Scientist: The target is the flagellar basal-body rod protein FlgC from Rhodospirillales: MDFASTLGVSASGMDAQSQRLRVIAENLANQDTTGSTPGADPYRRKTITFSEALNDETGASEVGVERIGRDERYFETRFDPSHPAANAQGYVKIANVDSMVEMTDMREAERSYTANLNTMQTTRTMLSRTLDLLK

The starting antibody Fv, with heavy (HC) and light (LC) chains each numbered sequentially, is: VH: EVQLVESGGGLVQPGGSLRLSCAASGFTFSKFDMNWVRQAPGKGLEWVSWISNDGSSTYYADSVKGRFTISRDNAKNSLSLQMNSLRDEDTAVYYCARALGGGDYGLMNVWGQGTTVTVSS VL: DIQMTQSPSSVSASVGDRVTITCRASQGIGFYLAWYQQKPGKAPKFLIYAPLPLQSGVPSRFSGSGSGTDFTLTISSLQPEDFATYYCLQIESSPYTFGGGTKVEIK

Predicted complex (target, then binder):
Amino acid sequence: MDFASTLGVSASGMDAQSQRLRVIAENLANQDTTGSTPGADPYRRKTITFSEALNDETGASEVGVERIGRDERYFETRFDPSHPAANAQGYVKIANVDSMVEMTDMREAERSYTANLNTMQTTRTMLSRTLDLLK
Amino acid sequence: EVQLVESGGGLVQPGGSLRLSCAASGFTFSKFDMNWVRQAPGKGLEWVSWISNDGSSTYYADSVKGRFTISRDNAKNSLSLQMNSLRDEDTAVYYCARALGGGDYGLMNVWGQGTTVTVSS
Amino acid sequence: DIQMTQSPSSVSASVGDRVTITCRASQGIGFYLAWYQQKPGKAPKFLIYAPLPLQSGVPSRFSGSGSGTDFTLTISSLQPEDFATYYCLQIESSPYTFGGGTKVEIK
């Protein structure tokens, strides 16, 4: 694998994981976000999907964000009749964010980001050593 | 509103015991890991203990291991810290804190106002 | 245990100044570092999780950077409400450990 294609693939991976981290962070930051009127929907979890795209200059397959969407799963409820978003039966809809899943996904995204960063740093080091050999 | 309220602090002699409580409201308590963090007068923050959402796993800082016991009662939405064999260096404000993601990652986005423990002869 | 060395221990600054606070870990912690703000007599407040993008509700003047062992919190234009003590926390492995704190004071 040549240096240019490796740098391009690693950069695309870092960008993809950075966007994934932003989506995860927004979901976690809003896990307690409820509606403000009786029966109103709370925050709905964001989703992110990725695709591969050929870089015509290097011939390498790089990753990019295809879509940022919303999770269609139902909202759980919690009994809290004094809450502004409580329905007539006293139930409040809760954001469809599972904090355990989001934290696990965050750790995976951070590991993938670090792996791409390490690959990029190693490639730069190898390029520098190769250029030194040409002197 | 998401809220944590600590209680049970006070003055205690070295070697004594004290039980702290933390009442949770405004969220589904049983879905979240919980922490205790303390701060000695004029000093920085020190993580003390953690308990998993279902209470099945616990961790302690070395400075308190064997002396403190973290527990929770999900039916009562309460977190507890049983402190035994108290020492002068345990004097601090004790905060309970909810973990951000419900995992054992130590991110704490909801804090109580703290309860003061003074260990003095 | 992973030890966090935070510097400076205090800084005197005026409104509008740029303030930089650093944390150094005794071993690599990847990106697993959080920043907290604490005002006198108040509980700590979660501020930012580096390397994550800005959190909702955190002013854009706060930014975090760094990875591995060296991390920085920057306040680009200090405001009156920013005078507080700032703590870093490593969350790579238990026991989680705080830095010693940096007190930002009015010059």

Colleague: Every structure here, and every gain, loss or lack of change, is a computational estimate rather than a measurement.

Scientist: The first edit is LC P53R, in CDR-L2, where the proline rests against target Arg22. What does arginine do?

Colleague: It makes a far poorer predicted binder, with no reliable bound pose. A positive charge beside target Arg22 may be repelled, and the loop may also need proline's rigidity.

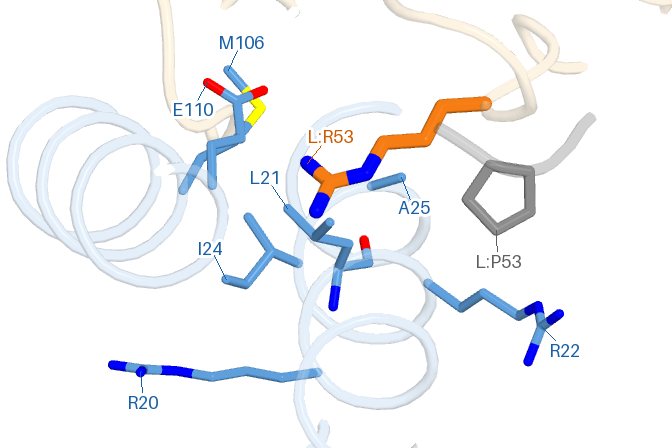
LC P53R overlaid on the earlier pose near target Leu21, Arg22 and Ala25, with the old side chain gray, the new one orange and target residues blue. Here and below, any dashes link polar atoms that lie close in one sampled model; the text follows the consensus of the predictions, so the two can differ.

Scientist: HC Thr28, in CDR-H1, just grazes target Arg78 and Ile94. What about T28D?

Colleague: The modelled interaction is about the same, so the starting design remains the incumbent. Aspartate could in principle pair with that arginine, but it makes no lasting target contact.

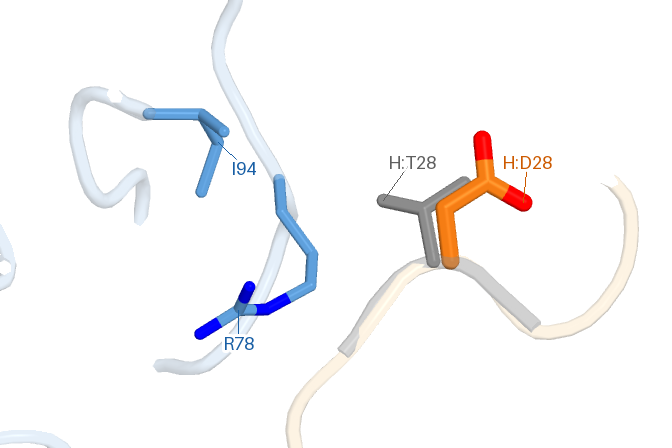
HC T28D with target Arg78 and Ile94.

Scientist: Next come HC F32L and HC L107I together. Phe32 in CDR-H1 lies against target Gln31, while Leu107 in CDR-H3 brushes target Met103 and Met106.

Colleague: The pair is computed to be unfavorable, and the pose is too uncertain to assign contacts. Losing the flat aromatic ring could matter, as could moving a side-chain branch closer to the CDR-H3 backbone. The two effects cannot be separated here.

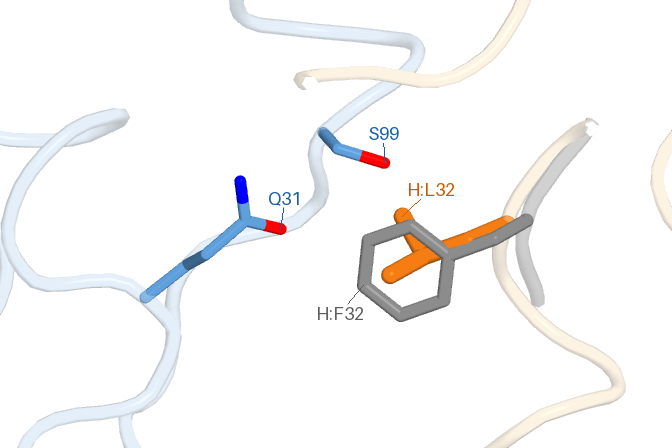
HC F32L with target Gln31 and Ser99.

Scientist: LC Pro51, in CDR-L2, has no consistent contact with the target. How does P51H fare?

Colleague: It is a better predicted binder and becomes the incumbent. Histidine makes no consistent contact either, and LC Tyr32 loses its packing against target Glu110. The contacts don't explain the gain, though replacing proline might let the loop settle differently.

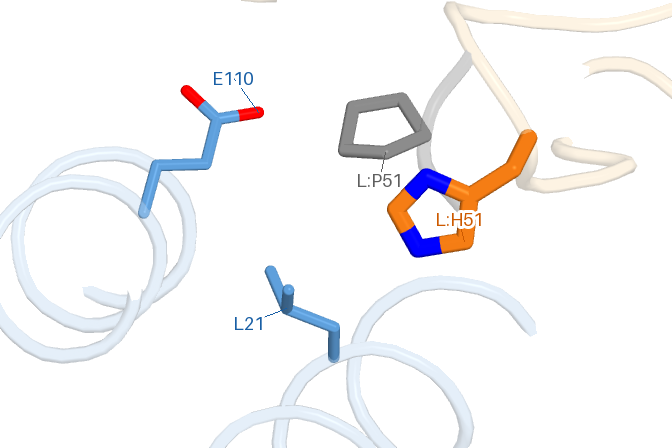
LC P51H with target Leu21 and Glu110.

Scientist: On that background, consider HC G102L. This CDR-H3 glycine only skims target Ser99 and Met100.

Colleague: The modelled interaction gets weaker, so glycine stays. Leucine does pack against target Met100, a reasonable hydrophobic match, but the loop may need glycine's flexibility or small size more than that contact.

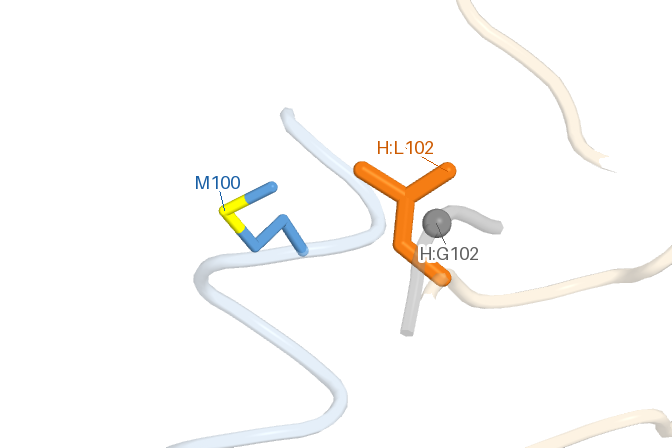
HC G102L with target Met100.

Scientist: LC Gln55, in CDR-L2, makes glancing contact with target Ala29. What if Q55N shortens it?

Colleague: That is computed to be neutral, and the incumbent stands. Asparagine touches the alanine just as lightly, suggesting that the amide's reach matters little.

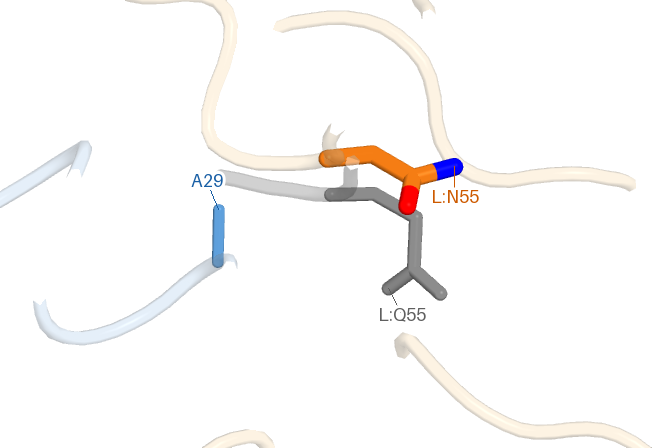
LC Q55N with target Ala29.

Scientist: Its neighbor LC Leu54 sits against target Ala25 and Met106, both in helices. What happens with L54I?

Colleague: Predicted binding is essentially unchanged, and leucine is kept. Isoleucine packs against target Ala25 and Leu28, and its backbone hydrogen-bonds to that of target Ala29. Meanwhile LC Leu52 trades target Ala25 for Met106. This hydrophobic patch seems to accept either arrangement of similarly sized aliphatic groups.

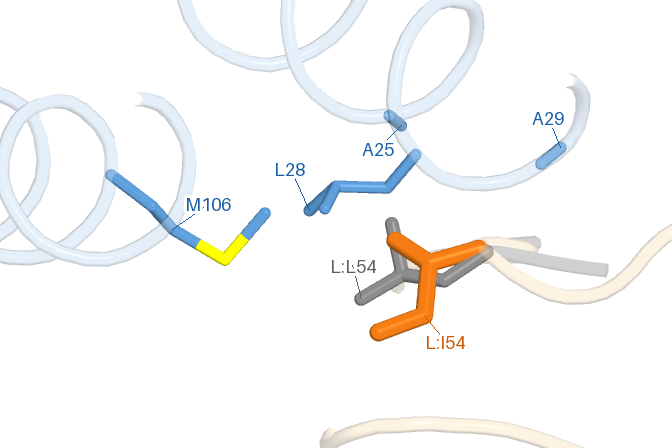
LC L54I with target Ala25, Leu28, Ala29 and Met106.

Scientist: In the incumbent, LC Leu52 lies across target Leu21, Arg22 and Ala25. How does L52N compare?

Colleague: It is a poorer predicted binder. Of those three contacts, asparagine keeps only Arg22. Its shorter, polar side chain is probably ill suited to covering the nonpolar leucine and alanine on the target helix.

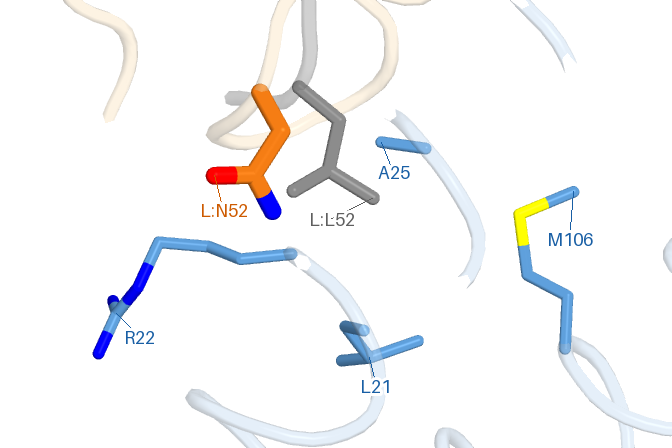
LC L52N with target Leu21, Arg22, Ala25 and Met106.

Scientist: Back at LC Leu54, with its contacts to target Ala25 and Met106, what does L54R do?

Colleague: The modelled interaction gets much weaker. Arginine finds no stable partner on the target, although LC Tyr32 regains its packing on target Glu110. A charged group is costly to bury, which probably keeps it off the patch that leucine and isoleucine both cover.

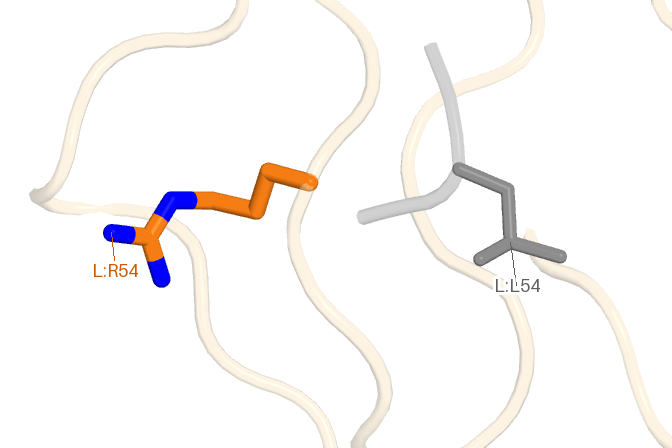
LC L54R, with the earlier binder overlaid on the new pose.

Scientist: LC Tyr32, in CDR-L1, only brushes target Arg107 and Glu110 in the incumbent. What about Y32S?

Colleague: The edit is computed to be favorable, and it joins LC P51H in a new incumbent. Serine has no persistent target contact. Perhaps the large ring contributes little while crowding its neighbors, but no new contact accounts for the gain.

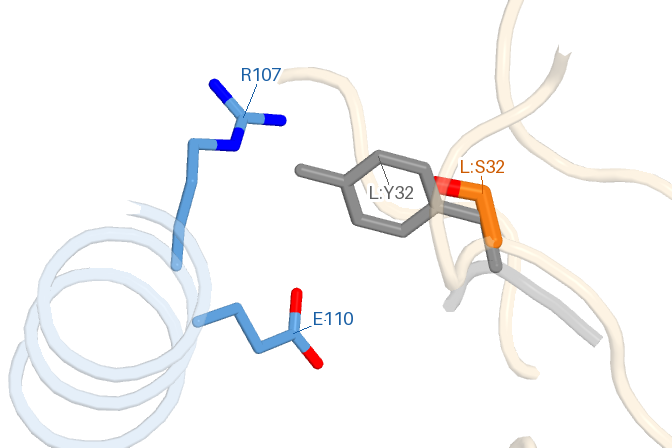
LC Y32S with target Arg107 and Glu110.

Scientist: The next variant pairs HC D104T with HC M108I in CDR-H3. Asp104 grazes target Arg107, and Met108 has no regular contact with the target.

Colleague: The modelled interaction gets stronger, and both edits enter the incumbent. Neither new residue holds a target contact, but HC Asn53 now packs against target Met100, and HC Leu100 against target Ser99. That suggests the heavy-chain loops seat differently against this helix. Either edit, or both, could be responsible.

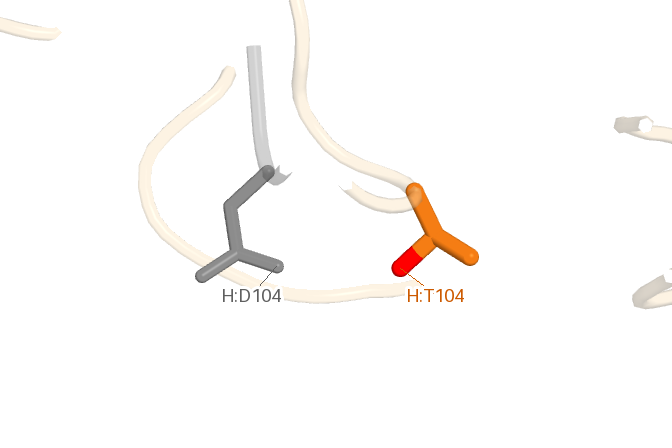
HC D104T, with the earlier binder overlaid on the new pose.

Scientist: Now take HC N109D with LC L54F. The CDR-H3 asparagine lightly touches target Gln31, and the leucine still rests on target Ala25 and Met106.

Colleague: This is a much poorer predicted binder, with no dependable pose. Phenylalanine may be too bulky for the leucine's site, or aspartate may be repelled by target Asp32, next to Gln31. Neither edit appears alone, so the cause stays open.

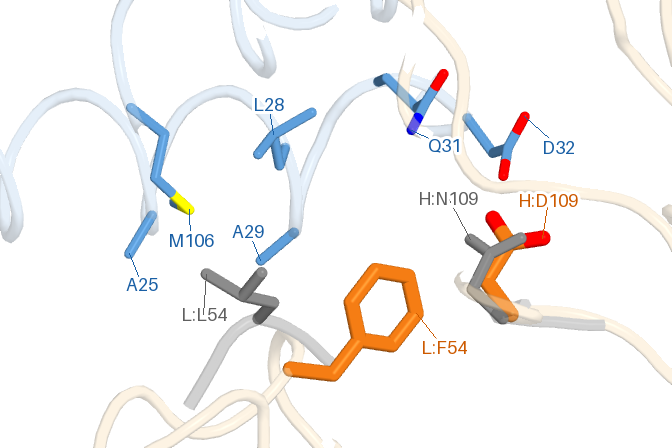
LC L54F and HC N109D overlaid on the earlier pose near target Ala25, Gln31, Asp32 and Met106.

Scientist: And LC L54P by itself, replacing that same leucine over target Ala25 and Met106?

Colleague: It is computed to be strongly unfavorable, and the binder's placement becomes uncertain. Proline is nonpolar, but it has less reach than leucine or isoleucine and constrains the backbone. The site probably depends on shape as well as hydrophobicity.

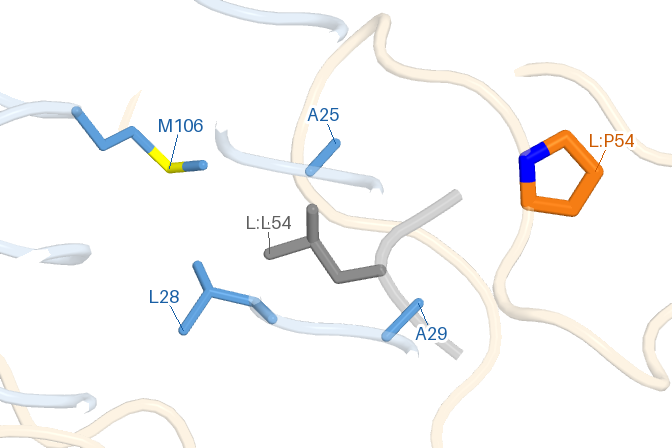
LC L54P overlaid on the earlier pose near target Ala25, Leu28, Ala29 and Met106.

Scientist: LC Phe31, in CDR-L1, leans on target Glu110 and Tyr113. How does F31R do?

Colleague: The modelled interaction gets far weaker, and no trustworthy pose emerges. Although arginine could pair with the glutamate, the likely need here is a ring against the target's tyrosine, which a flexible, charged side chain replaces poorly.

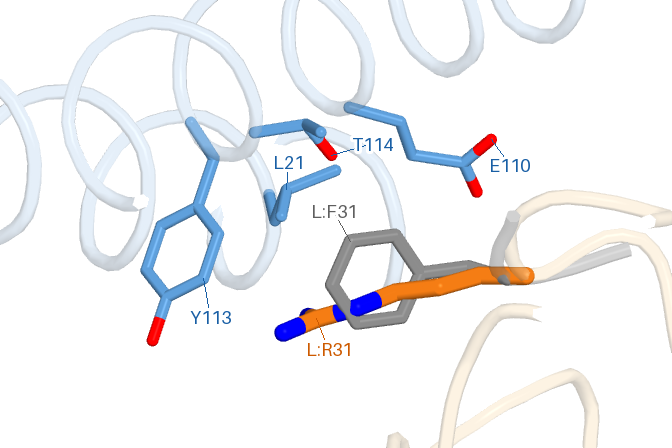
LC F31R overlaid on the earlier pose near target Glu110, Tyr113 and Thr114.

Scientist: HC Thr28 still just reaches target Arg78 and Ile94. What does T28W give?

Colleague: A poorer predicted binder, so the incumbent stays. Tryptophan packs against target Glu76 and Ile94, and LC Leu54 gains target Leu28, but HC Leu100 loses target Ser99. Since the small aspartate is tolerated here, the bulky ring may shift the binder at a cost that outweighs its added contacts.

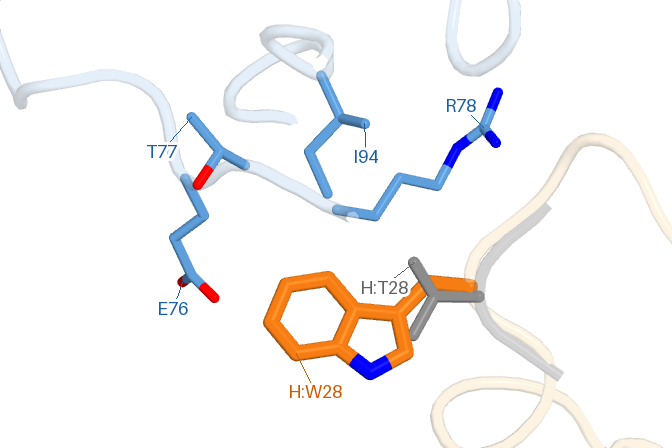
HC T28W with target Glu76, Thr77, Arg78 and Ile94.

Scientist: Which design is best overall?

Colleague: The one carrying LC P51H, LC Y32S, HC D104T and HC M108I. It is a far better predicted binder than the start, and its interface is modelled with confidence. Its sequence is: VH: EVQLVESGGGLVQPGGSLRLSCAASGFTFSKFDMNWVRQAPGKGLEWVSWISNDGSSTYYADSVKGRFTISRDNAKNSLSLQMNSLRDEDTAVYYCARALGGGTYGLINVWGQGTTVTVSS VL: DIQMTQSPSSVSASVGDRVTITCRASQGIGFSLAWYQQKPGKAPKFLIYAHLPLQSGVPSRFSGSGSGTDFTLTISSLQPEDFATYYCLQIESSPYTFGGGTKVEIK

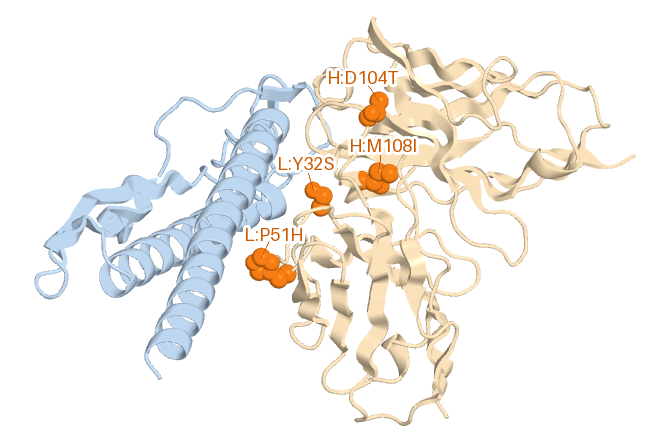
The whole final complex, with the target pale blue, the binder pale orange and side chains that differ from the start as orange spheres.

Scientist: So what does this target want from a binder?

Colleague: The predictions favor medium-sized aliphatic side chains on its nonpolar helical surface: LC Leu52 against target Leu21 and Ala25, and LC Leu54 against target Ala25 and Met106, with isoleucine also tolerated at 54. They also favor an aromatic ring at LC 31, against target Glu110 and Tyr113, and keeping LC Pro53 and HC Gly102.

Other contacts appear in the final model without being tested individually. HC Asn53, Leu100 and Leu107 cover the target's Ser99, Met100 and Met103. Aromatic rings place HC Phe32 on target Gln31, HC Tyr105 on target Arg107, and LC Tyr49 on target Met106 and Glu110, with a hydrogen bond to the latter. Salt bridges join HC Lys31, HC Arg98 and LC Glu92 to target Glu76, Asp32 and Arg107, respectively. The backbones of HC Gly26 and Gly101 hydrogen-bond to target Arg78 and Ser99.

The predictions argue against arginine at LC 31, 53 or 54, proline at LC 54, asparagine at LC 52, and bulk at HC 28 or 102, even when it adds contacts. They favor preserving the main contacts while adjusting nearby residues that hardly touch the target: histidine at LC 51, a small serine at LC 32, and threonine at HC 104 together with isoleucine at HC 108.